Side-chain swaps in a nanobody designed against a HIT domain-containing protein

The target is a HIT domain-containing protein with this sequence: MTLFSKIVAGEIPSYRCAENEEFYAFLDISPLSQGHTLVIPKREEDYFFDLTDEELSRMMVFTKRVARAIKTAFPCLKVGMAVLGLEVNHAHIHLVPMKTEGDMDFRKEKLQLSAEEMQQTAHKILTTFEAEK

The starting nanobody, numbered sequentially along its chain, is: EVQLVESGGGLVQAGGSLRLSCVASGITLKNKILAWYRQPPGNERDWVATIINSNLTYADSVKGRFTVSRDNAKNTLYLQMNSLEPEDTATYYCWDNRRDIWGQGTLVTVSS

Folding the sequences together gives this model.
């Protein structure tokens, strides 16, 4: 059972940003920038490109909605998107608010936000996500 | 071979303190995603705390009493347990996310 499956099951707490029946979005706890969000399928699948075409299509639509909520909630030029997957064996998309391309440097020092800051960030994204169609 | 070995468990009176160690071999713990779990007698494993890079999260039941730290030079993860209660009695395990590997556990018994 992967770290992200434990989060979906509620065993490990997370900062929820968005959710539907198939997908879950939550803050990366080691963010590159404020609002750095992970989008995952609730179904445990290791390799992103082993998801079915139908799953990928629905996942991308959900991801688009999450990205719009992030951009509305935080000042950034664009929301960057990346799939890596070497740290956690559960397919996930990174959504990173960017002002420069350097904001997508996964080797850089990560932000340290307080629990209160993380909670407020997630709430802002969630409220925006739920207000959008 | 990758191994995680917990130690530091024992019998302690309520209100006391213990520090648990998880020594890794075959992998380096720097920048790894790691967690502490505990299994009370006759119950399922419960999540205690997670470390992701420098970020720490704790179960509500242990917040303010337990502290996780990592010593990269010794390749060791620590769990400092203060203000122990009888409900903290359990076998404590460290867990490596990437390989889904558990240590053998170390028993902590808190007497009332």

Every structure and effect described here comes from a computational prediction, and none has been measured.

The first variant is D100G, in the nanobody's CDR3, where the aspartate only grazes target M1. It scores far below the starting design, which remains the incumbent. The variant has no reliable docked position, and so faint a contact does not explain why. Glycine may loosen a loop that needs to hold its shape.

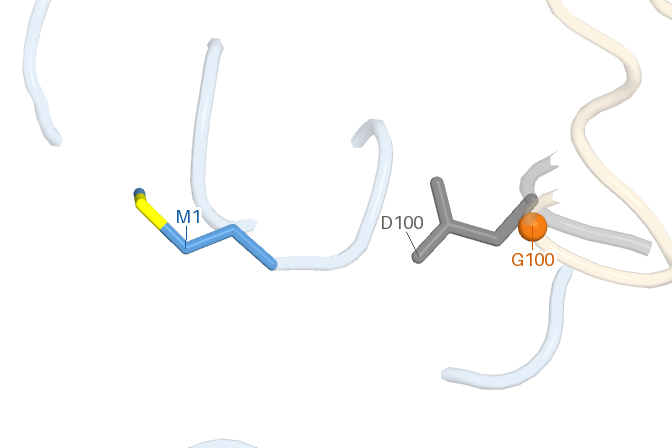
D100G beside target M1, with the old side chain in gray, the new one in orange and target residues in blue. Each close-up shows one of several predicted models, with close polar atoms joined by dashes; some don't hold up in repeat predictions, and the text doesn't count them.

N97R, also in CDR3, replaces an asparagine that hydrogen bonds to the backbone of target E87. The swap is predicted to be very damaging, and the complex becomes uncertain. A bond to the backbone depends on reach and direction, which the much longer arginine probably cannot reproduce.

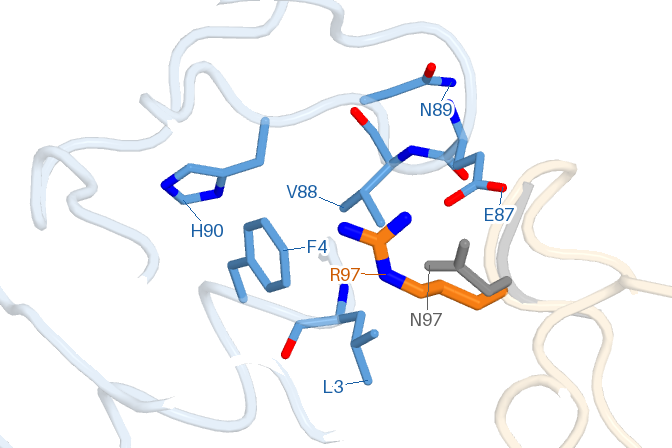
N97R laid onto the earlier pose, near target L3, E87, V88 and N89.

N55L+D100E changes two loops. In CDR2, N55 rests against target I29 and hydrogen bonds to its backbone and to target S30, while D100 brushes target M1. This is a much poorer predicted binder, with no dependable pose. Leucine's side chain cannot make the asparagine's bonds, though the swap at 100 could also be responsible.

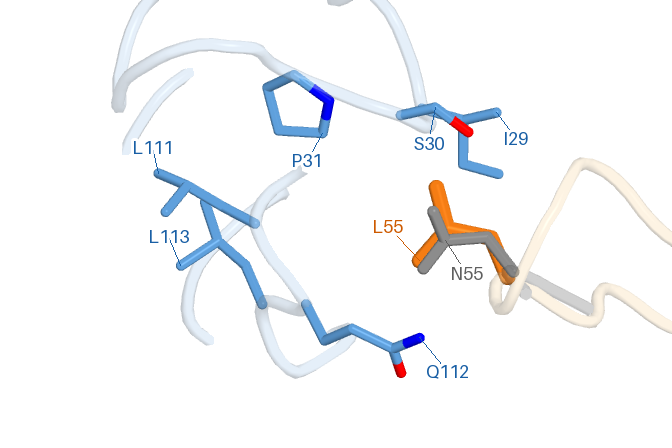
N55L laid onto the earlier pose, near target I29, S30, L111 and Q112.

I52S puts a small polar residue in place of a CDR2 isoleucine that lies against target I29. It is predicted to be tolerated, scoring about level with the incumbent, and is not kept. The serine still touches I29 and adds hydrogen bonds to target S30, while the nanobody's N55 gains one to the backbone of target L111. Polar contacts may make up for the lost hydrophobic bulk.

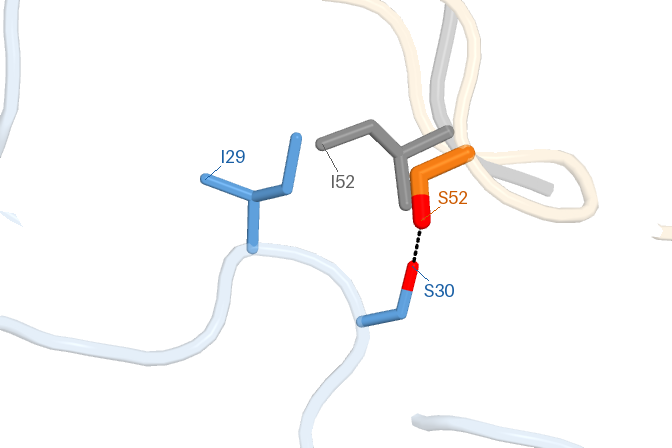
I52S with target I29 and S30.

I33L+R98G alters a CDR1 isoleucine that sits against L3, in a target helix, and a CDR3 arginine whose backbone bonds to target N89. The pair scores far below the incumbent and cannot be placed with confidence. Glycine keeps the backbone atoms for that bond but may make them too mobile, and leucine's different branching may fit L3 less well.

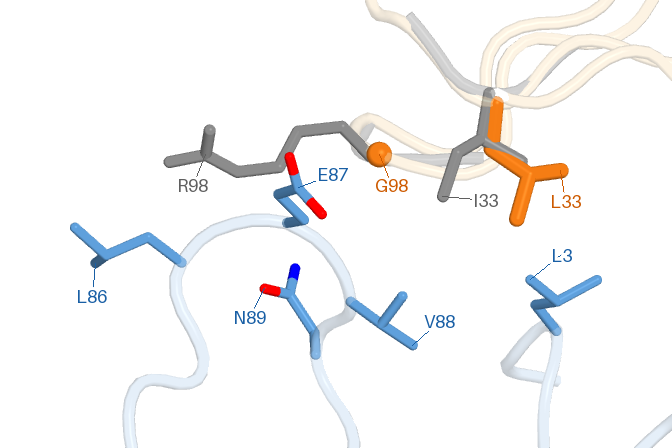
I33L+R98G laid onto the earlier pose, near target L3, L86, E87 and N89.

R98Q+D100S stays within CDR3, changing the residue bonded to target N89 and the one at the edge of target M1. The predicted damage is large, and no clear binding mode emerges. Both swaps remove a charge, which might matter for the loop's shape or its attraction to the target, but their effects cannot be separated.

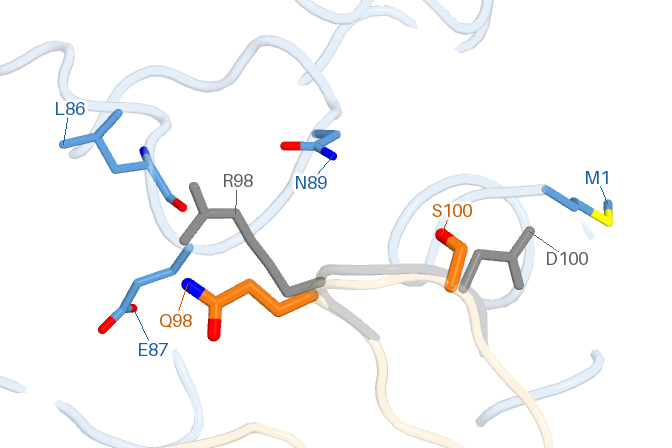
R98Q+D100S laid onto the earlier pose, near target M1, L86, E87 and N89.

T57D adds a negative charge to CDR2, where the threonine makes only glancing contact with target I29. The variant scores above the starting design and becomes the incumbent. The aspartate itself just skims target P13 and I29, but its neighbors do more: I52 now leans on target S30, the S54 backbone bonds to target Q112, and N55 bonds to the backbone of target L111. The benefit seems indirect, perhaps a better-seated CDR2.

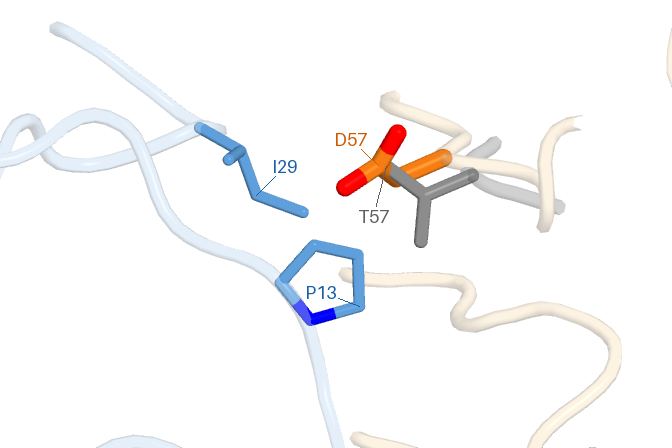
T57D with target P13 and I29.

R98K comes next. In the incumbent, the arginine bonds to the backbone of target L86 and, through its own backbone, to target N89. The swap is predicted to be advantageous and is carried forward. Lysine keeps both bonds, adds another to N89 and lies against that residue. Its slimmer tip may fit this target loop better while preserving the positive charge.

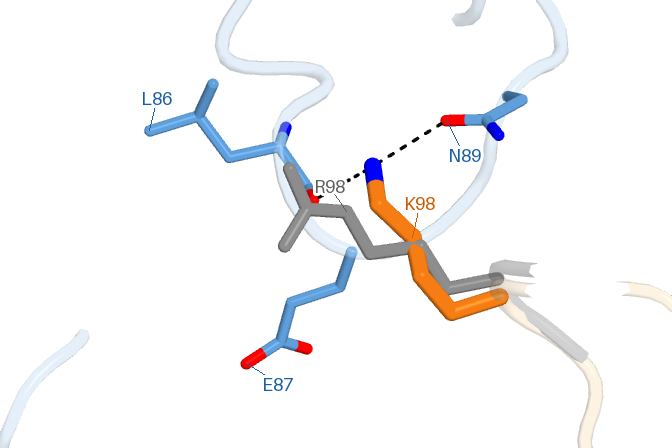
R98K with target L86, E87 and N89.

N53Y+W95Y introduces two tyrosines. N53 in CDR2 hydrogen bonds to target S30, and W95 in CDR3 covers L3 and K6 on the target helix. The result is a far poorer predicted binder whose placement is unresolved. Tyrosine may be too bulky at 53, or offer too little surface to replace tryptophan at 95.

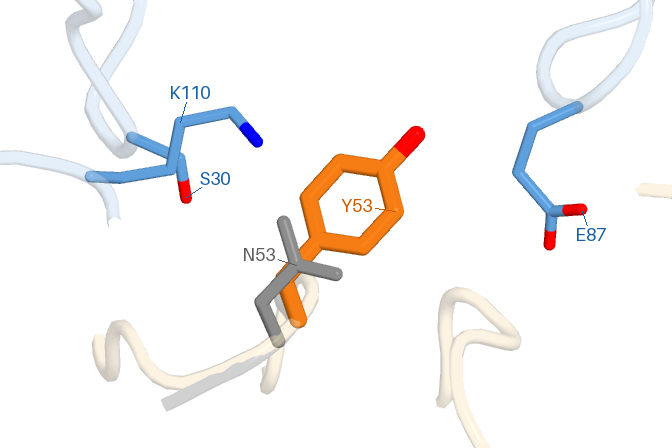
N53Y with target S30, E87 and K110.

N55S+N97R replaces two asparagines. N55 now bonds to target S30 and the backbones of target I29 and L111, and N97 bonds to the backbone of target E87. The variant scores far below the incumbent, without a trustworthy pose. Serine is probably too short to span those partners, but N97R was very damaging alone, so this says little about position 55.

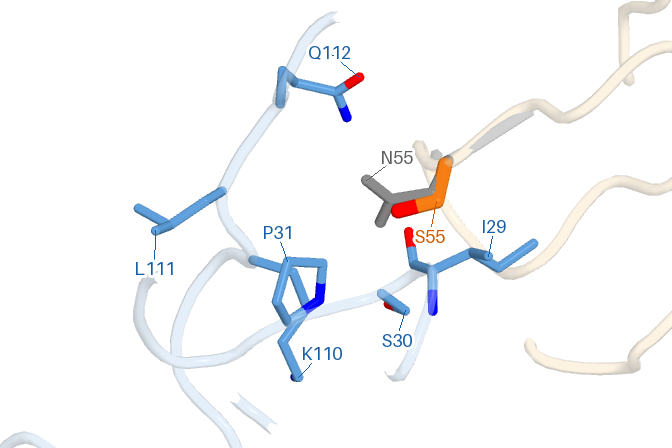
N55S laid onto the earlier pose, near target I29, S30, L111 and Q112.

In I33V+N97L, the old isoleucine lightly touches target L3, E87 and V88, and the asparagine holds its bond to the E87 backbone. The combination is predicted to be highly damaging, leaving the docking uncertain. Leucine is close to asparagine in size but has no polar group for that bond, a plausible cause, although the smaller valine may contribute.

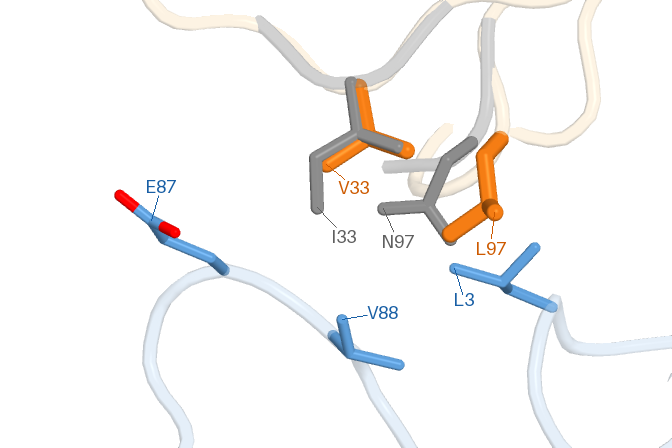
I33V+N97L laid onto the earlier pose, near target L3, E87 and V88.

I52K+L56I makes two changes in CDR2. I52 rests on target I29 and S30, while L56 has no lasting contact with the target. This is a better predicted binder, and both swaps pass into the new incumbent. K52 keeps the packing and forms salt bridges with target D28 and E87, and the nanobody's I33 settles against target L3. I56 still makes no steady contact. Lysine is the likelier contributor, since its carbon chain can stand in for isoleucine while its amine reaches the acids, but it is not tested alone.

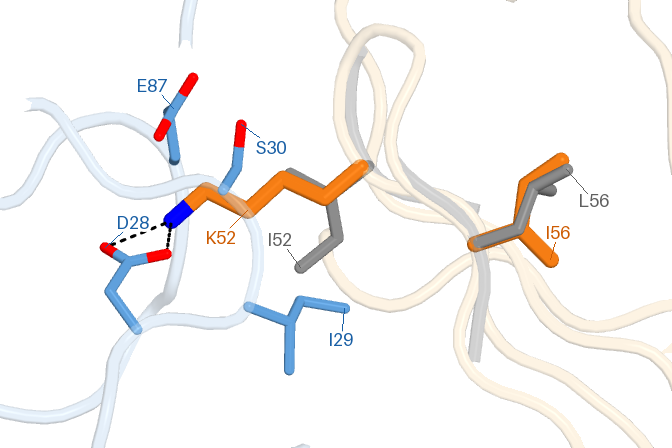
I52K+L56I with target D28, I29, S30 and E87.

S54N+R99D pairs a CDR2 swap with a charge reversal in CDR3. S54 bonds to target Q112 through both backbone and side chain, and R99 has no regular partner on the target. The variant scores above the incumbent and replaces it, with both swaps retained. N54 keeps only the backbone bond and D99 gains no steady contact, so the contacts do not account for the improvement.

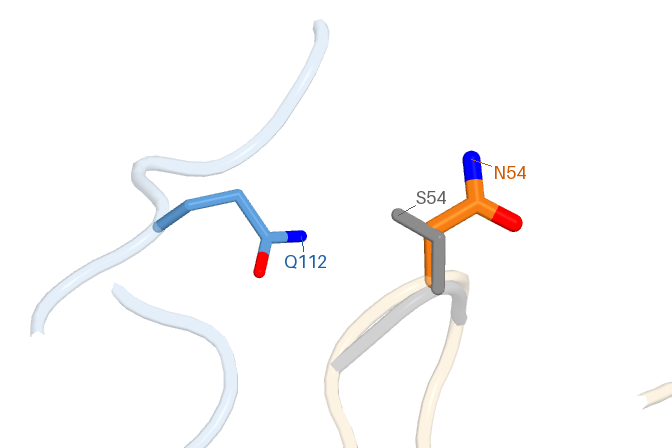
S54N with target Q112.

K52I+D57S removes the lysine that bridges to target D28 and E87, along with the aspartate that by now presses on target I29. It scores far below the incumbent. I52 touches I29 and makes a backbone bond to target S30, but the salt bridges are gone and S57 hardly reaches I29. The nanobody's T50 also loses its packing on I29, and N97 its packing on target L3. The lost bridges and looser fit could both matter.

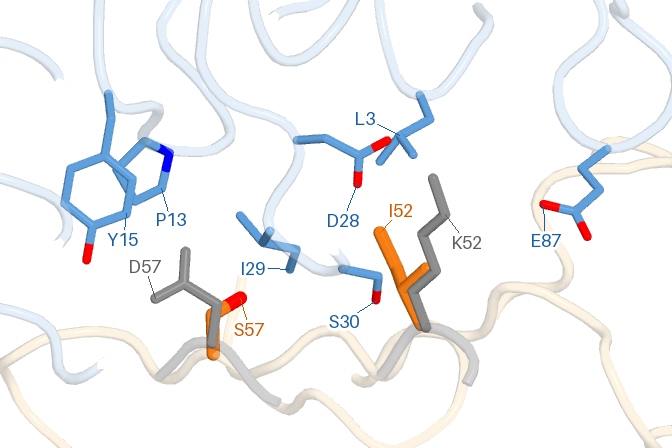
K52I+D57S with target L3, D28, I29, S30 and E87.

K52I+I56P takes away the same lysine and changes a residue with no steady target contact. This too is a much poorer predicted binder. I52 lies against target I29 and S30 without salt bridges, and the nanobody's T50 again loses its packing on I29. The shared pattern suggests that lysine's charge is valuable, though proline could separately distort CDR2.

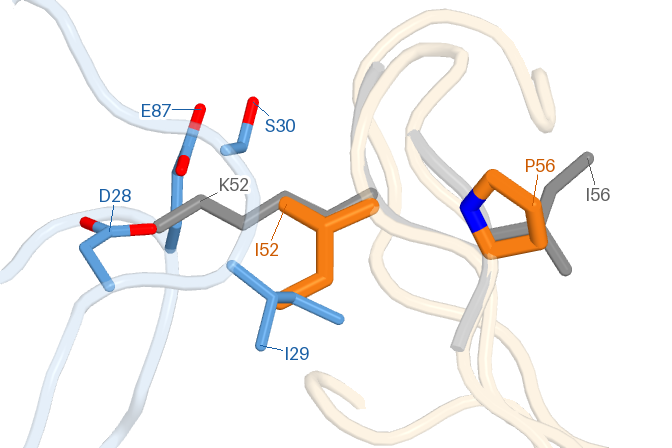
K52I+I56P with target D28, I29, S30 and E87.

N31D+N97D turns two amides into acids. N31 in CDR1 just reaches target E87, while N97 touches target L3 and bonds to the E87 backbone. The pair is predicted to be strongly damaging. D31 has no steady contact, D97 stays against L3 and bonds to its backbone in place of E87's, and the nanobody's K98 stops packing on target N89. Aspartate lacks asparagine's hydrogen bond donor, and E87 may repel either new charge.

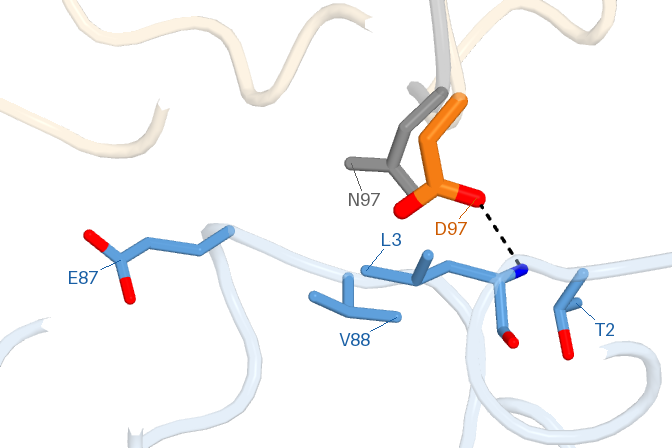
N97D with target T2, L3, E87 and V88.

N53H puts a ring in place of the asparagine bonded to target S30. It is predicted to be tolerated, with little change, and the incumbent stays. Histidine keeps the S30 bond, adds one to target E87 and packs against target S30 and K110. Its CDR2 neighbors pick up contacts with target S30, K110 and Q112, but K52 loses its bridge to E87 and N55 its bond to the target I29 backbone. Gains and losses appear to cancel.

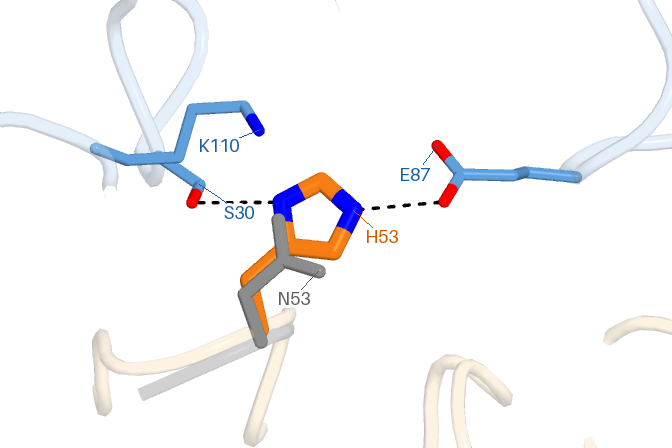
N53H with target S30, E87 and K110.

T50D+N53V changes a CDR2 threonine that sits against target I29 and the asparagine bonded to target S30. The variant scores far below the incumbent and yields no convincing pose. Aspartate would press a charge against a hydrophobic side chain, and valine cannot supply the bond that asparagine and histidine both make. Either could explain the drop.

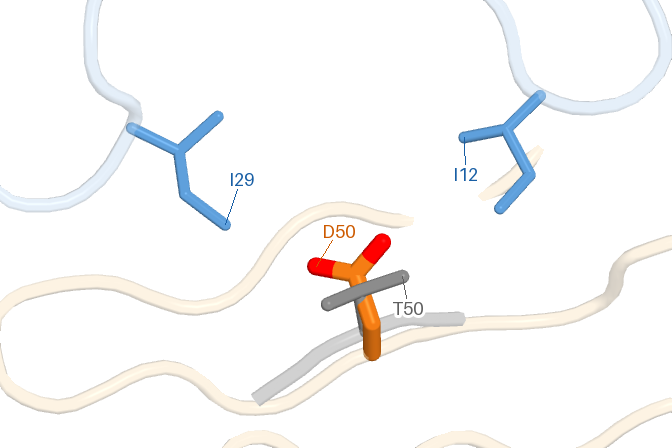
T50D laid onto the earlier pose, near target I12 and I29.

The best design overall carries I52K+S54N+L56I+T57D+R98K+R99D. It is a far better predicted binder than the start, with a confidently modelled interface, and its sequence is: EVQLVESGGGLVQAGGSLRLSCVASGITLKNKILAWYRQPPGNERDWVATIKNNNIDYADSVKGRFTVSRDNAKNTLYLQMNSLEPEDTATYYCWDNKDDIWGQGTLVTVSS

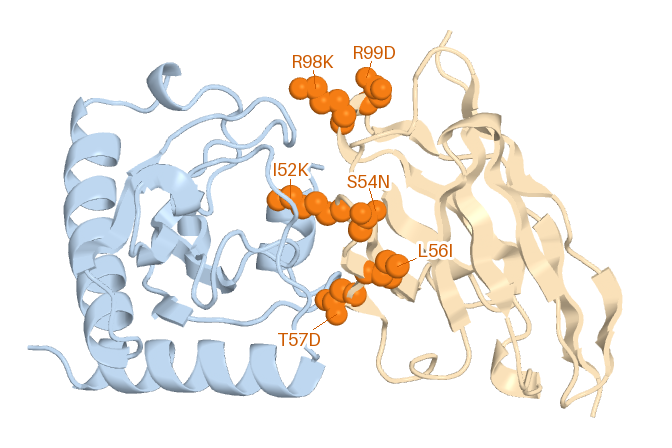
The final complex, with the target in pale blue, the nanobody in pale orange and side chains that differ from the start as orange spheres.

Against the target's D28 to S30 loop, the predictions favor a CDR2 that combines packing with polar contacts. Lysine at 52 lies on I29 and S30 and reaches the target acids D28 and E87. Position 53 suits a hydrogen-bonding side chain, asparagine or histidine. N55 ties together target I29, S30 and L111, the backbone at 54 holds target Q112, and T50 and D57 sit against I29.

In CDR3, the predictions favor asparagine at 97 for the target E87 backbone and lysine at 98 for target L86 and N89. The nanobody's I33 and W95 provide hydrophobic cover for target L3, with W95 also on K6. Framework residues Y37 and W47, never varied here, meet target E11, I12 and P13.

The clearest swaps to avoid are arginine at 97 and glycine at 100, each predicted to be very damaging alone. Paired swaps also argue, less directly, against purely hydrophobic side chains at 53, 55 and 97, against removing the charge at 52 or 98, and against acids at 31, 50 or 97. A light contact is no guarantee that a position is free to change, as both D100 and T57 show.